The target is an HK97-gp10 family putative phage morphogenesis protein from Christensenella, possibly just one domain of it: MRLEVGGLEDMLMSMQQMARVPTTVIDGMLNAEADVIVEAQKESGRRHGLHKTGSMLNSIKKGKAKVGGANAYIDVRPTGRNAESGSLNTEVAFVKEYGARGVPAAPFIQEANEKKADEAAEKAADVYDEWLDSLY

The starting binder is a nanobody, numbered sequentially rather than by an antibody scheme: QVQLVESGGGLVQPGGSLRLSCAASRSISGIYLWGWYRQAPGKERESVASHRPFRKAKYADSVKGRFTISRDNAKNTVYLQMNSLKPEDTAVYYCTTGSIDDRDPSWGQGTQVTVSS

Co-folded model of the target and the binder:
């Protein structure tokens, strides 16, 4: 999953305005967002019973924030191989999310992202506001 | 430096609606706040609605559910939709904006809203 700073509904942050925000602040905003979403996906996976079937939920991590382009982003995804199956944890998560033959879908990622989208945005906004307040 | 021009005020009956507009003379970099304030005669200026980047809009308790702030960034314009107007909403309404480049907020001249029978 790729997280970006600002949604479509917040059009005050144009490309010109983003260029005035230090990359360290953008990095902090993306990390704050990702921390919320990582925990949300693990919680949702536990509600779907996915913590009982190996290391997939524990493998969910944030990547390194990518800043300095027109779009800043951070990825949240399962990492590494599953200790039980030997499959990539991204593949294990995909099968659980969308289902397969004989495996009903358990959309723990979509549920987590929808449930915690507002909280993730608020945490990123806290980072922005802290920086803005430091200017005065 | 930047000019803010409010429009859309007028005389309206109780229960009516108005949409106020606030146009900036040019694009403003680093906006951290758009706001609407009002001042009735003999009263202090009060915040009505405000919007910060990455946050939901905030409203005074007296206008929640009736007023909505919105914006059109392509036109450098912010709006205040006022529904279910009451005589208590009678005031001069001012638009304001804060910018990273300017420590003091910019203010418009104001637009009169009168709600009476």
């Amino acid at each position: 999953m790729r997280l970006e700073v600002g949604g479509l509904e917040d059009m005050l942050m144009s490309m010109q305005q983003m260029a005035r925000v230090p990359t360290t602040v953008i990095d902090g905003m993306l990390n704050a967002e990702a921390d919320v979403i990582v925990e949300a996906q693990k919680e949702s996976g536990r509600r779907h019973g996915l913590h009982k079937t190996g290391s997939m939920l524990n493998s969910i991590k944030k990547g390194k924030a990518k800043v300095g382009g027109a779009n800043a982003y951070i990825d949240v995804r399962p990492t590494g191989r599953n200790a039980e199956s030997g499959s990539l944890n991204t593949e294990v998560a995909f099968v659980k999310e969308y289902g397969a033959r004989g495996v009903p879908a358990a959309p723990f990622i979509q549920e987590a992202n929808e449930k915690k989208a507002d909280e993730a945005a608020e945490k990123a906004a806290d980072v922005y506001d802290e920086w803005l307040d430091s200017l005065y | 430096q930047v000019q803010l021009v409010e429009s859309g005020g007028g005389l309206v009956q109780p229960g009516g609606s108005l949409r106020l507009s606030c146009a900036a003379s040019r694009s403003i970099s680093g906006i951290y706040l758009w706001g609407w304030y009002r001042q009735a005669p003999g009263k202090e200026r009060e915040s009505v609605a405000s919007h910060r980047p990455f946050r939901k809009a905030k409203y005074a308790d007296s206008v929640k559910g009736r007023f909505t702030i919105s914006r059109d960034n392509a036109k450098n314009t912010v709006y205040l939709q006022m529904n279910s107007l009451k005589p208590e909403d009678t005031a001069v309404y001012y638009c304001t904006t804060g910018s990273i480049d300017d420590r003091d907020p910019s203010w418009g001249q104001g637009t009169q809203v009168t709600v009476s029978s």

The site combines a methionine-rich stretch near the target's N-terminus with a C-terminal helix bearing acidic and hydrophobic side chains. All structures and binding changes here are computed, not measured in the lab. Each round makes a substitution in the template, the best binder so far.

How does lysine in place of Arg103 affect affinity? Predicted affinity increases, and this variant becomes the template. In CDR3, arginine rests against the target's Tyr136, whereas lysine only grazes it. Elsewhere, the binder's Arg55 gains a hydrogen bond to the backbone of target Ala125. The local contacts do not explain the improvement.

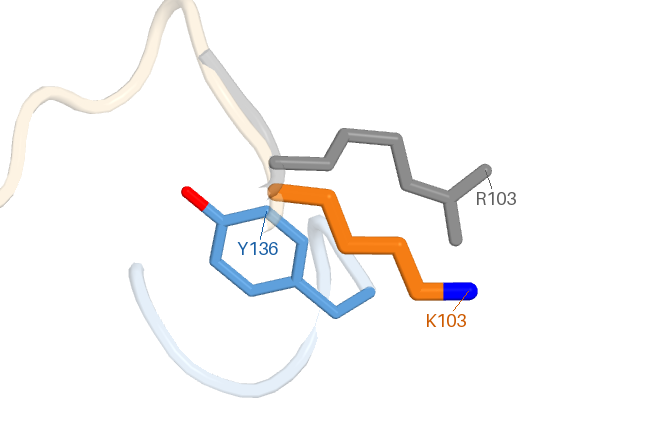
Lysine (orange) in place of Arg103 (gray), with the target's Tyr136 (blue). Throughout, dashed lines are the polar contacts of just the one model drawn; a bond that most other predictions lack is treated as absent in the text.

Could threonine in place of Pro53 give a tighter hold? Yes, the modelled hold is tighter, and the substitution is kept. Proline in CDR2 touches the target's Met13 and Tyr128, and threonine retains only Tyr128. However, binder Tyr32 now reaches Tyr128 too, and binder Ile100 gains a backbone hydrogen bond to target Tyr136. Removing proline's rigid ring may let the nanobody settle differently.

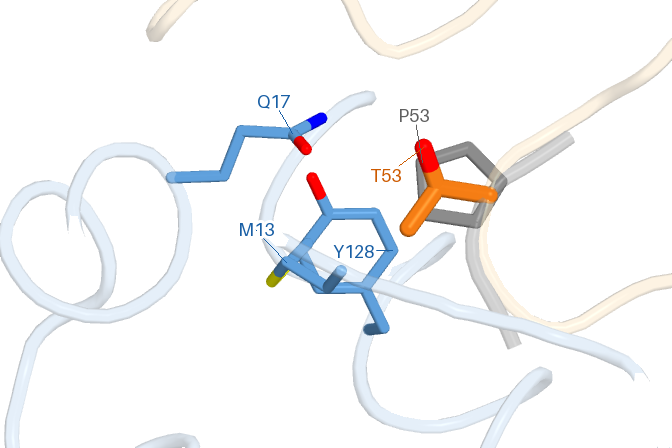
Threonine in place of Pro53, with target Met13, Gln17 and Tyr128.

With asparagine in place of Thr53, would this be a poorer binder? No, it is predicted to be a better one, and it becomes the template. Asparagine keeps the packing against target Tyr128, adds a hydrogen bond to it and recovers the Met13 contact. Its amide probably suits a tyrosine, which offers both a ring and a hydroxyl. The binder's Phe54, Ala57 and Asn73 also gain contacts.

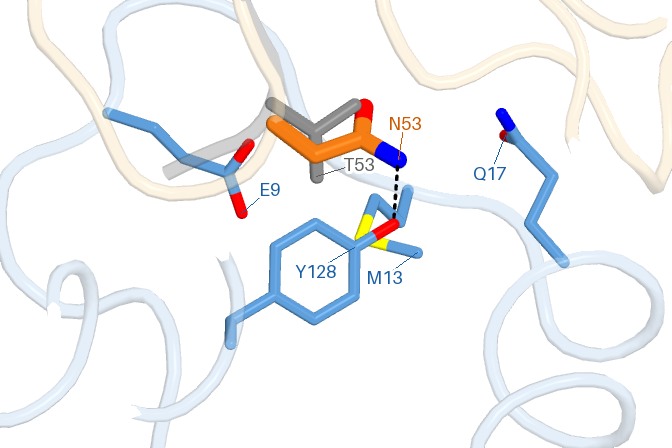
Asparagine in place of Thr53, with target Glu9, Met13, Gln17 and Tyr128.

What does tryptophan in place of Arg55 do to affinity? Predicted affinity falls sharply, so the template stands. This CDR2 arginine forms salt bridges with the target's Glu122, Asp126 and Asp129. The variant cannot be placed reliably, but a neutral ring is presumably a poor match for that acidic patch.

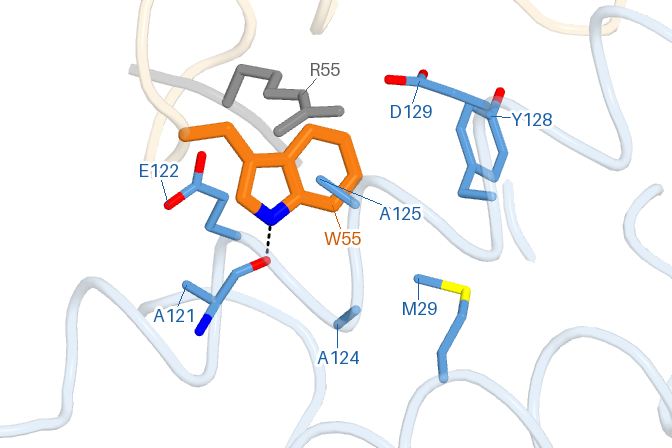
Tryptophan in place of Arg55, with target residues including Glu122, Ala125 and Asp129.

Could histidine in place of Arg52 tighten the grip? No, the computed grip is far looser, and arginine stays. From CDR2, it pairs with the target's Asp129. Histidine is shorter and mostly uncharged, so it probably cannot sustain that salt bridge, although the variant's position on the target is uncertain.

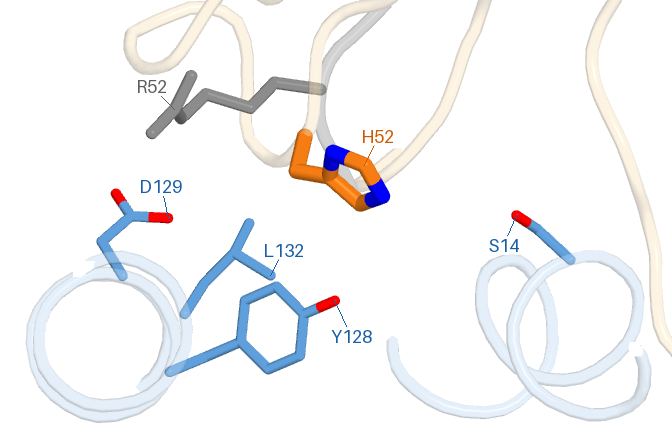
Histidine in place of Arg52, with target Ser14, Tyr128, Asp129 and Leu132.

Would tryptophan in place of Lys103 make a poorer binder? Yes, a much poorer one is predicted, and lysine remains. In the current template lysine lies against target Tyr136, and tryptophan does likewise. The losses are elsewhere: binder Phe54, Ala57 and Ile100 lose contacts with target Met18, Asp10 and Arg20, respectively. The bulky ring may shift the whole nanobody.

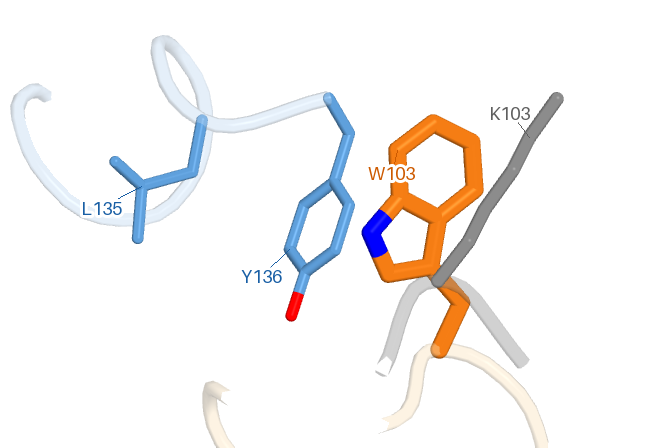
Tryptophan in place of Lys103, with target Leu135 and Tyr136.

How does affinity respond to leucine in place of Tyr32? It drops steeply in the prediction, and the substitution is discarded. This CDR1 tyrosine nestles against the target's Tyr128 and Leu132. No dependable arrangement emerges with leucine, which suggests that hydrophobicity alone cannot replace the ring's reach and flat face.

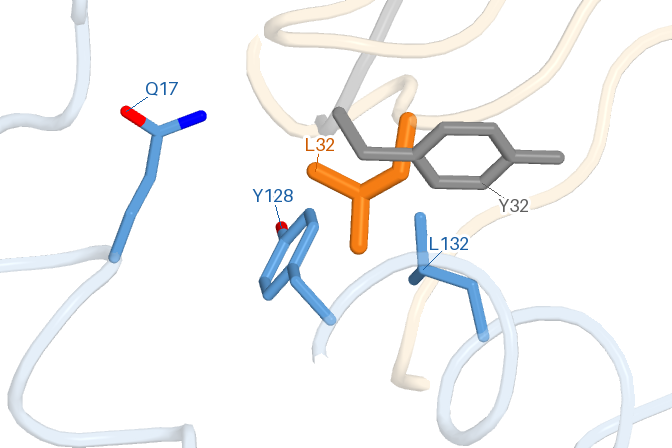
Leucine in place of Tyr32, with target Gln17, Tyr128 and Leu132.

Could glycine in place of Phe54 strengthen the hold? No, the modelled hold is far weaker, and the template is unchanged. This CDR2 phenylalanine sits among the target's Val5, Gly6, Met13, Met18, Met29, Ala125 and Tyr128, while its backbone hydrogen-bonds to Glu9. The glycine complex is uncertain, but removing the side chain would likely leave this hydrophobic pocket empty.

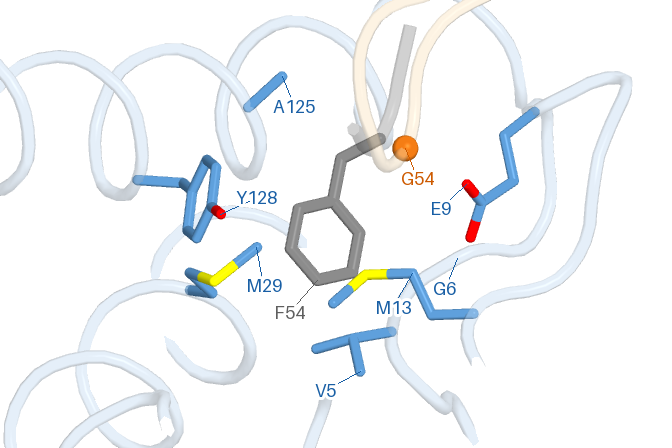
Glycine in place of Phe54, overlaid on the template's pose, with target residues including Met13, Met29 and Tyr128.

Would binding suffer with valine in place of Asp102? Yes, predicted binding suffers greatly, so aspartate stays. This CDR3 residue makes a backbone hydrogen bond to target Tyr136, while valine makes no lasting contact. Other binder contacts shuffle, and Ala57 loses its bond to target Asp10. Since valine has the same backbone groups, the side chain may matter by shaping the loop.

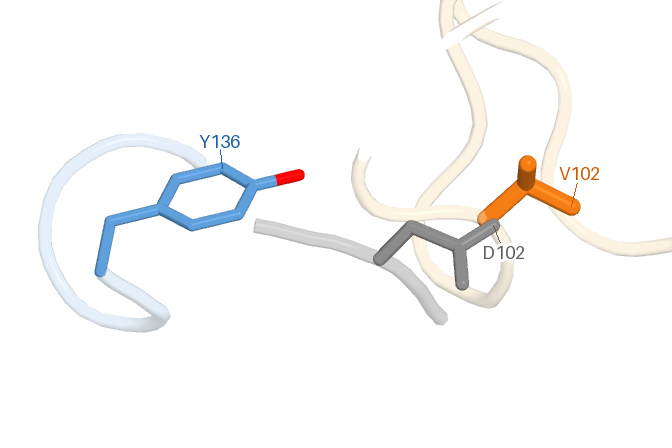
Valine in place of Asp102, with target Tyr136.

What is the effect of isoleucine in place of Asp102? Predicted affinity decreases sharply, and this variant is also dropped. The bond to target Tyr136 again disappears, and binder Ser29, His51 and Phe54 lose contacts. Isoleucine and valine are both nonpolar and branch next to the backbone, and either property might unsettle CDR3.

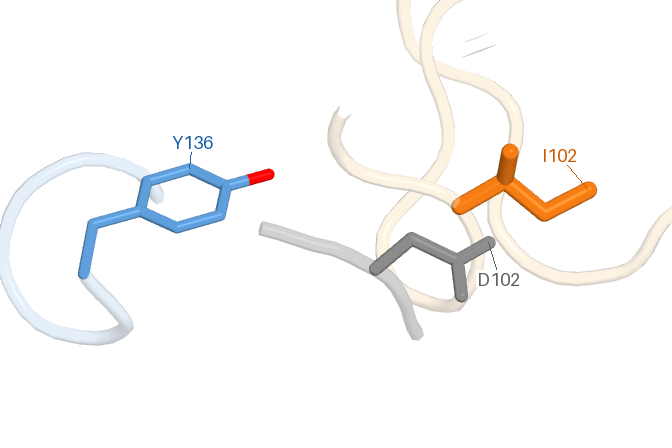
Isoleucine in place of Asp102, with target Tyr136.

Could leucine in place of Phe54 give a firmer grip? No, the computed grip is looser, and phenylalanine is retained. Leucine still touches the target's Met13, Ala125 and Tyr128, but misses Val5, Gly6, Met18 and Met29 and loses the backbone bond to Glu9. The penalty is milder than with glycine, consistent with a partly filled pocket.

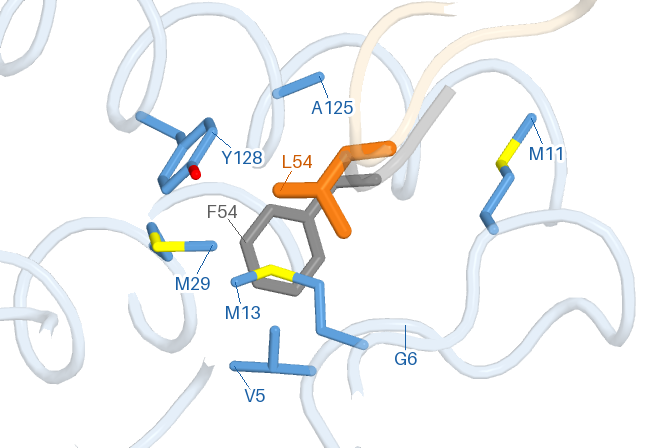
Leucine in place of Phe54, with target residues including Met13, Ala125 and Tyr128.

With tyrosine in place of Asp101, would the nanobody bind less well? Yes, it is expected to bind less well, and the template stands. In CDR3, aspartate forms a salt bridge with target Arg20. Tyrosine offers Arg20 a hydrogen bond instead and adds a backbone bond to target Tyr136. These apparently do not make up for the lost charge pair and for contacts shed by binder His51, Asn53 and Phe54.

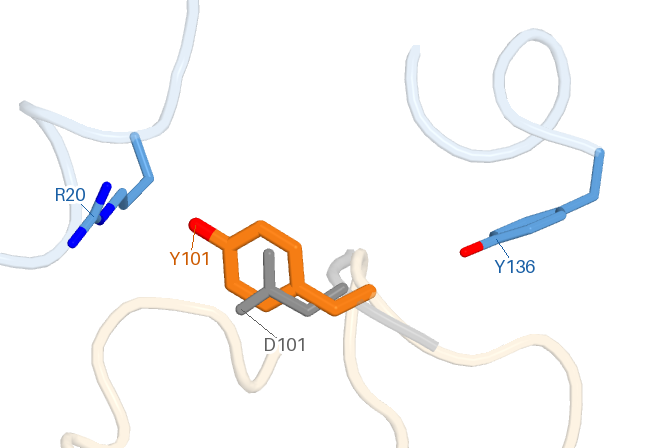
Tyrosine in place of Asp101, with target Arg20 and Tyr136.

How does lysine in place of Ile100 change affinity? Predicted affinity is far lower, so isoleucine remains. From CDR3, it packs against the target's Arg20, Trp131 and Leu135, with a backbone bond to Tyr136. Lysine merely leans on Tyr136, and binder Asp102 loses its bond there too. A positive charge probably fits badly on a hydrophobic patch beside an arginine.

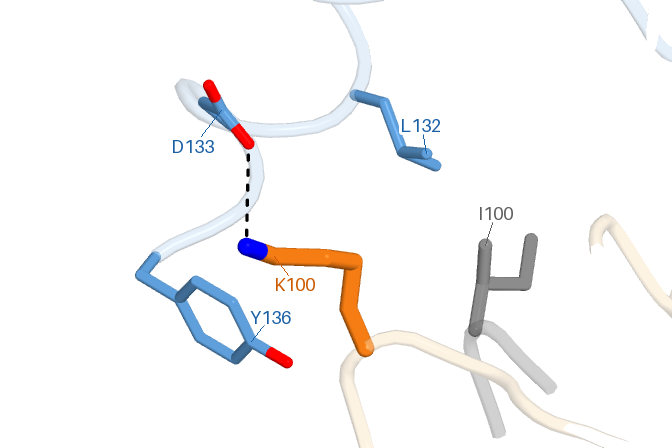
Lysine in place of Ile100, with the template overlaid on the variant's pose and target Leu132, Asp133 and Tyr136.

Could tryptophan in place of Lys56 produce a tighter hold? No, the modelled hold is much looser, and lysine is kept. This CDR2 residue forms a salt bridge with target Asp118. Where the variant sits is unclear, but lost charge, added bulk or both could be responsible.

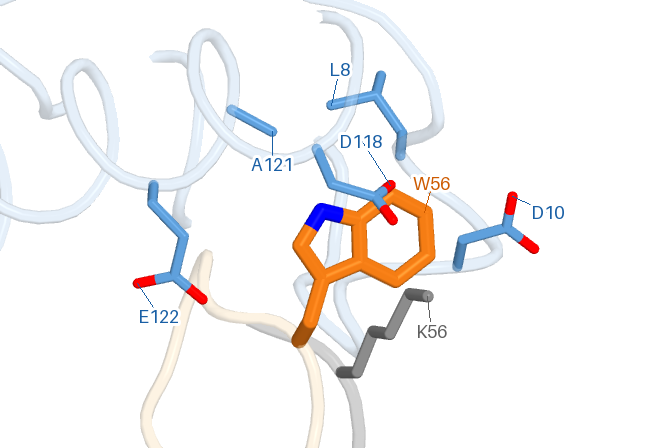
Tryptophan in place of Lys56, with target residues including Asp10, Asp118 and Glu122.

Would glutamate in place of Ile28 make a poorer binder? No, it is predicted to be about as good as before, and the template stays. Both residues only brush the target's Gln17 from CDR1, while binder Ser29 gains packing against target Arg20. So peripheral a position seems able to accept very different chemistry.

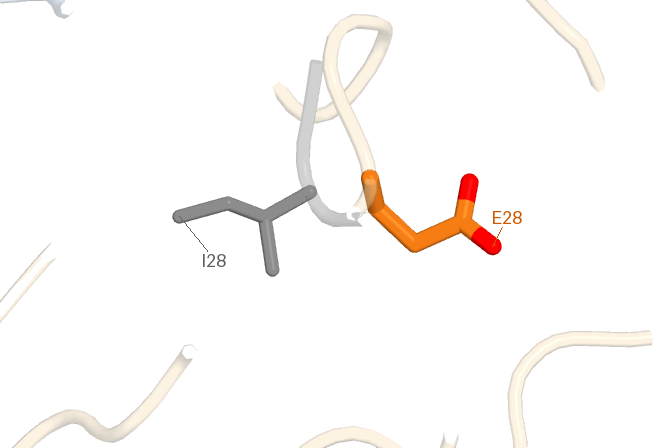
Glutamate in place of Ile28, with no target residue near enough to be drawn.

The best design carries asparagine in place of Pro53 and lysine in place of Arg103. It is predicted to bind far better than the starting nanobody, with a confidently modelled interface: QVQLVESGGGLVQPGGSLRLSCAASRSISGIYLWGWYRQAPGKERESVASHRNFRKAKYADSVKGRFTISRDNAKNTVYLQMNSLKPEDTAVYYCTTGSIDDKDPSWGQGTQVTVSS

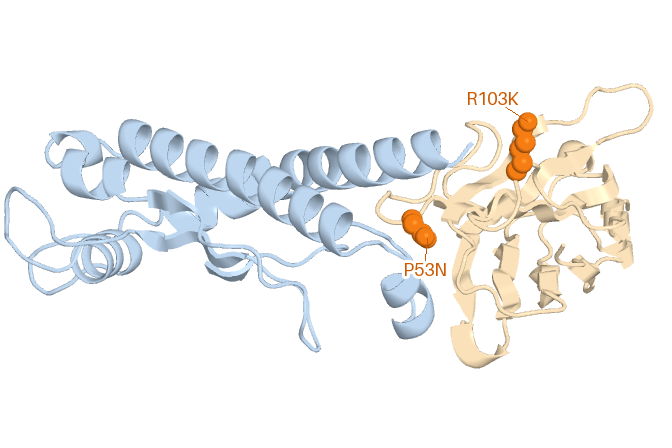
The final complex, with the target in pale blue, the binder in pale orange and the substituted side chains as orange spheres.

Against this target, the predictions favor a CDR2 that combines an aromatic anchor with positive charges. The binder's Phe54 fills the methionine-rich pocket, while its Arg52, Arg55 and Lys56 meet the acidic helix from target Asp118 to Asp129. Binder Asn53 and Tyr32 supply an amide and an aromatic ring against target Tyr128.

In CDR3, the predictions favor hydrophobic Ile100 against target Trp131 and Leu135, acidic Asp101 opposite target Arg20, and Asp102 and Lys103 beside target Tyr136. They argue against shrinking the binder's aromatic residues, trading its salt bridges for neutral rings, or placing a positive charge at 100, branched hydrophobic residues at 102 or tryptophan at 103.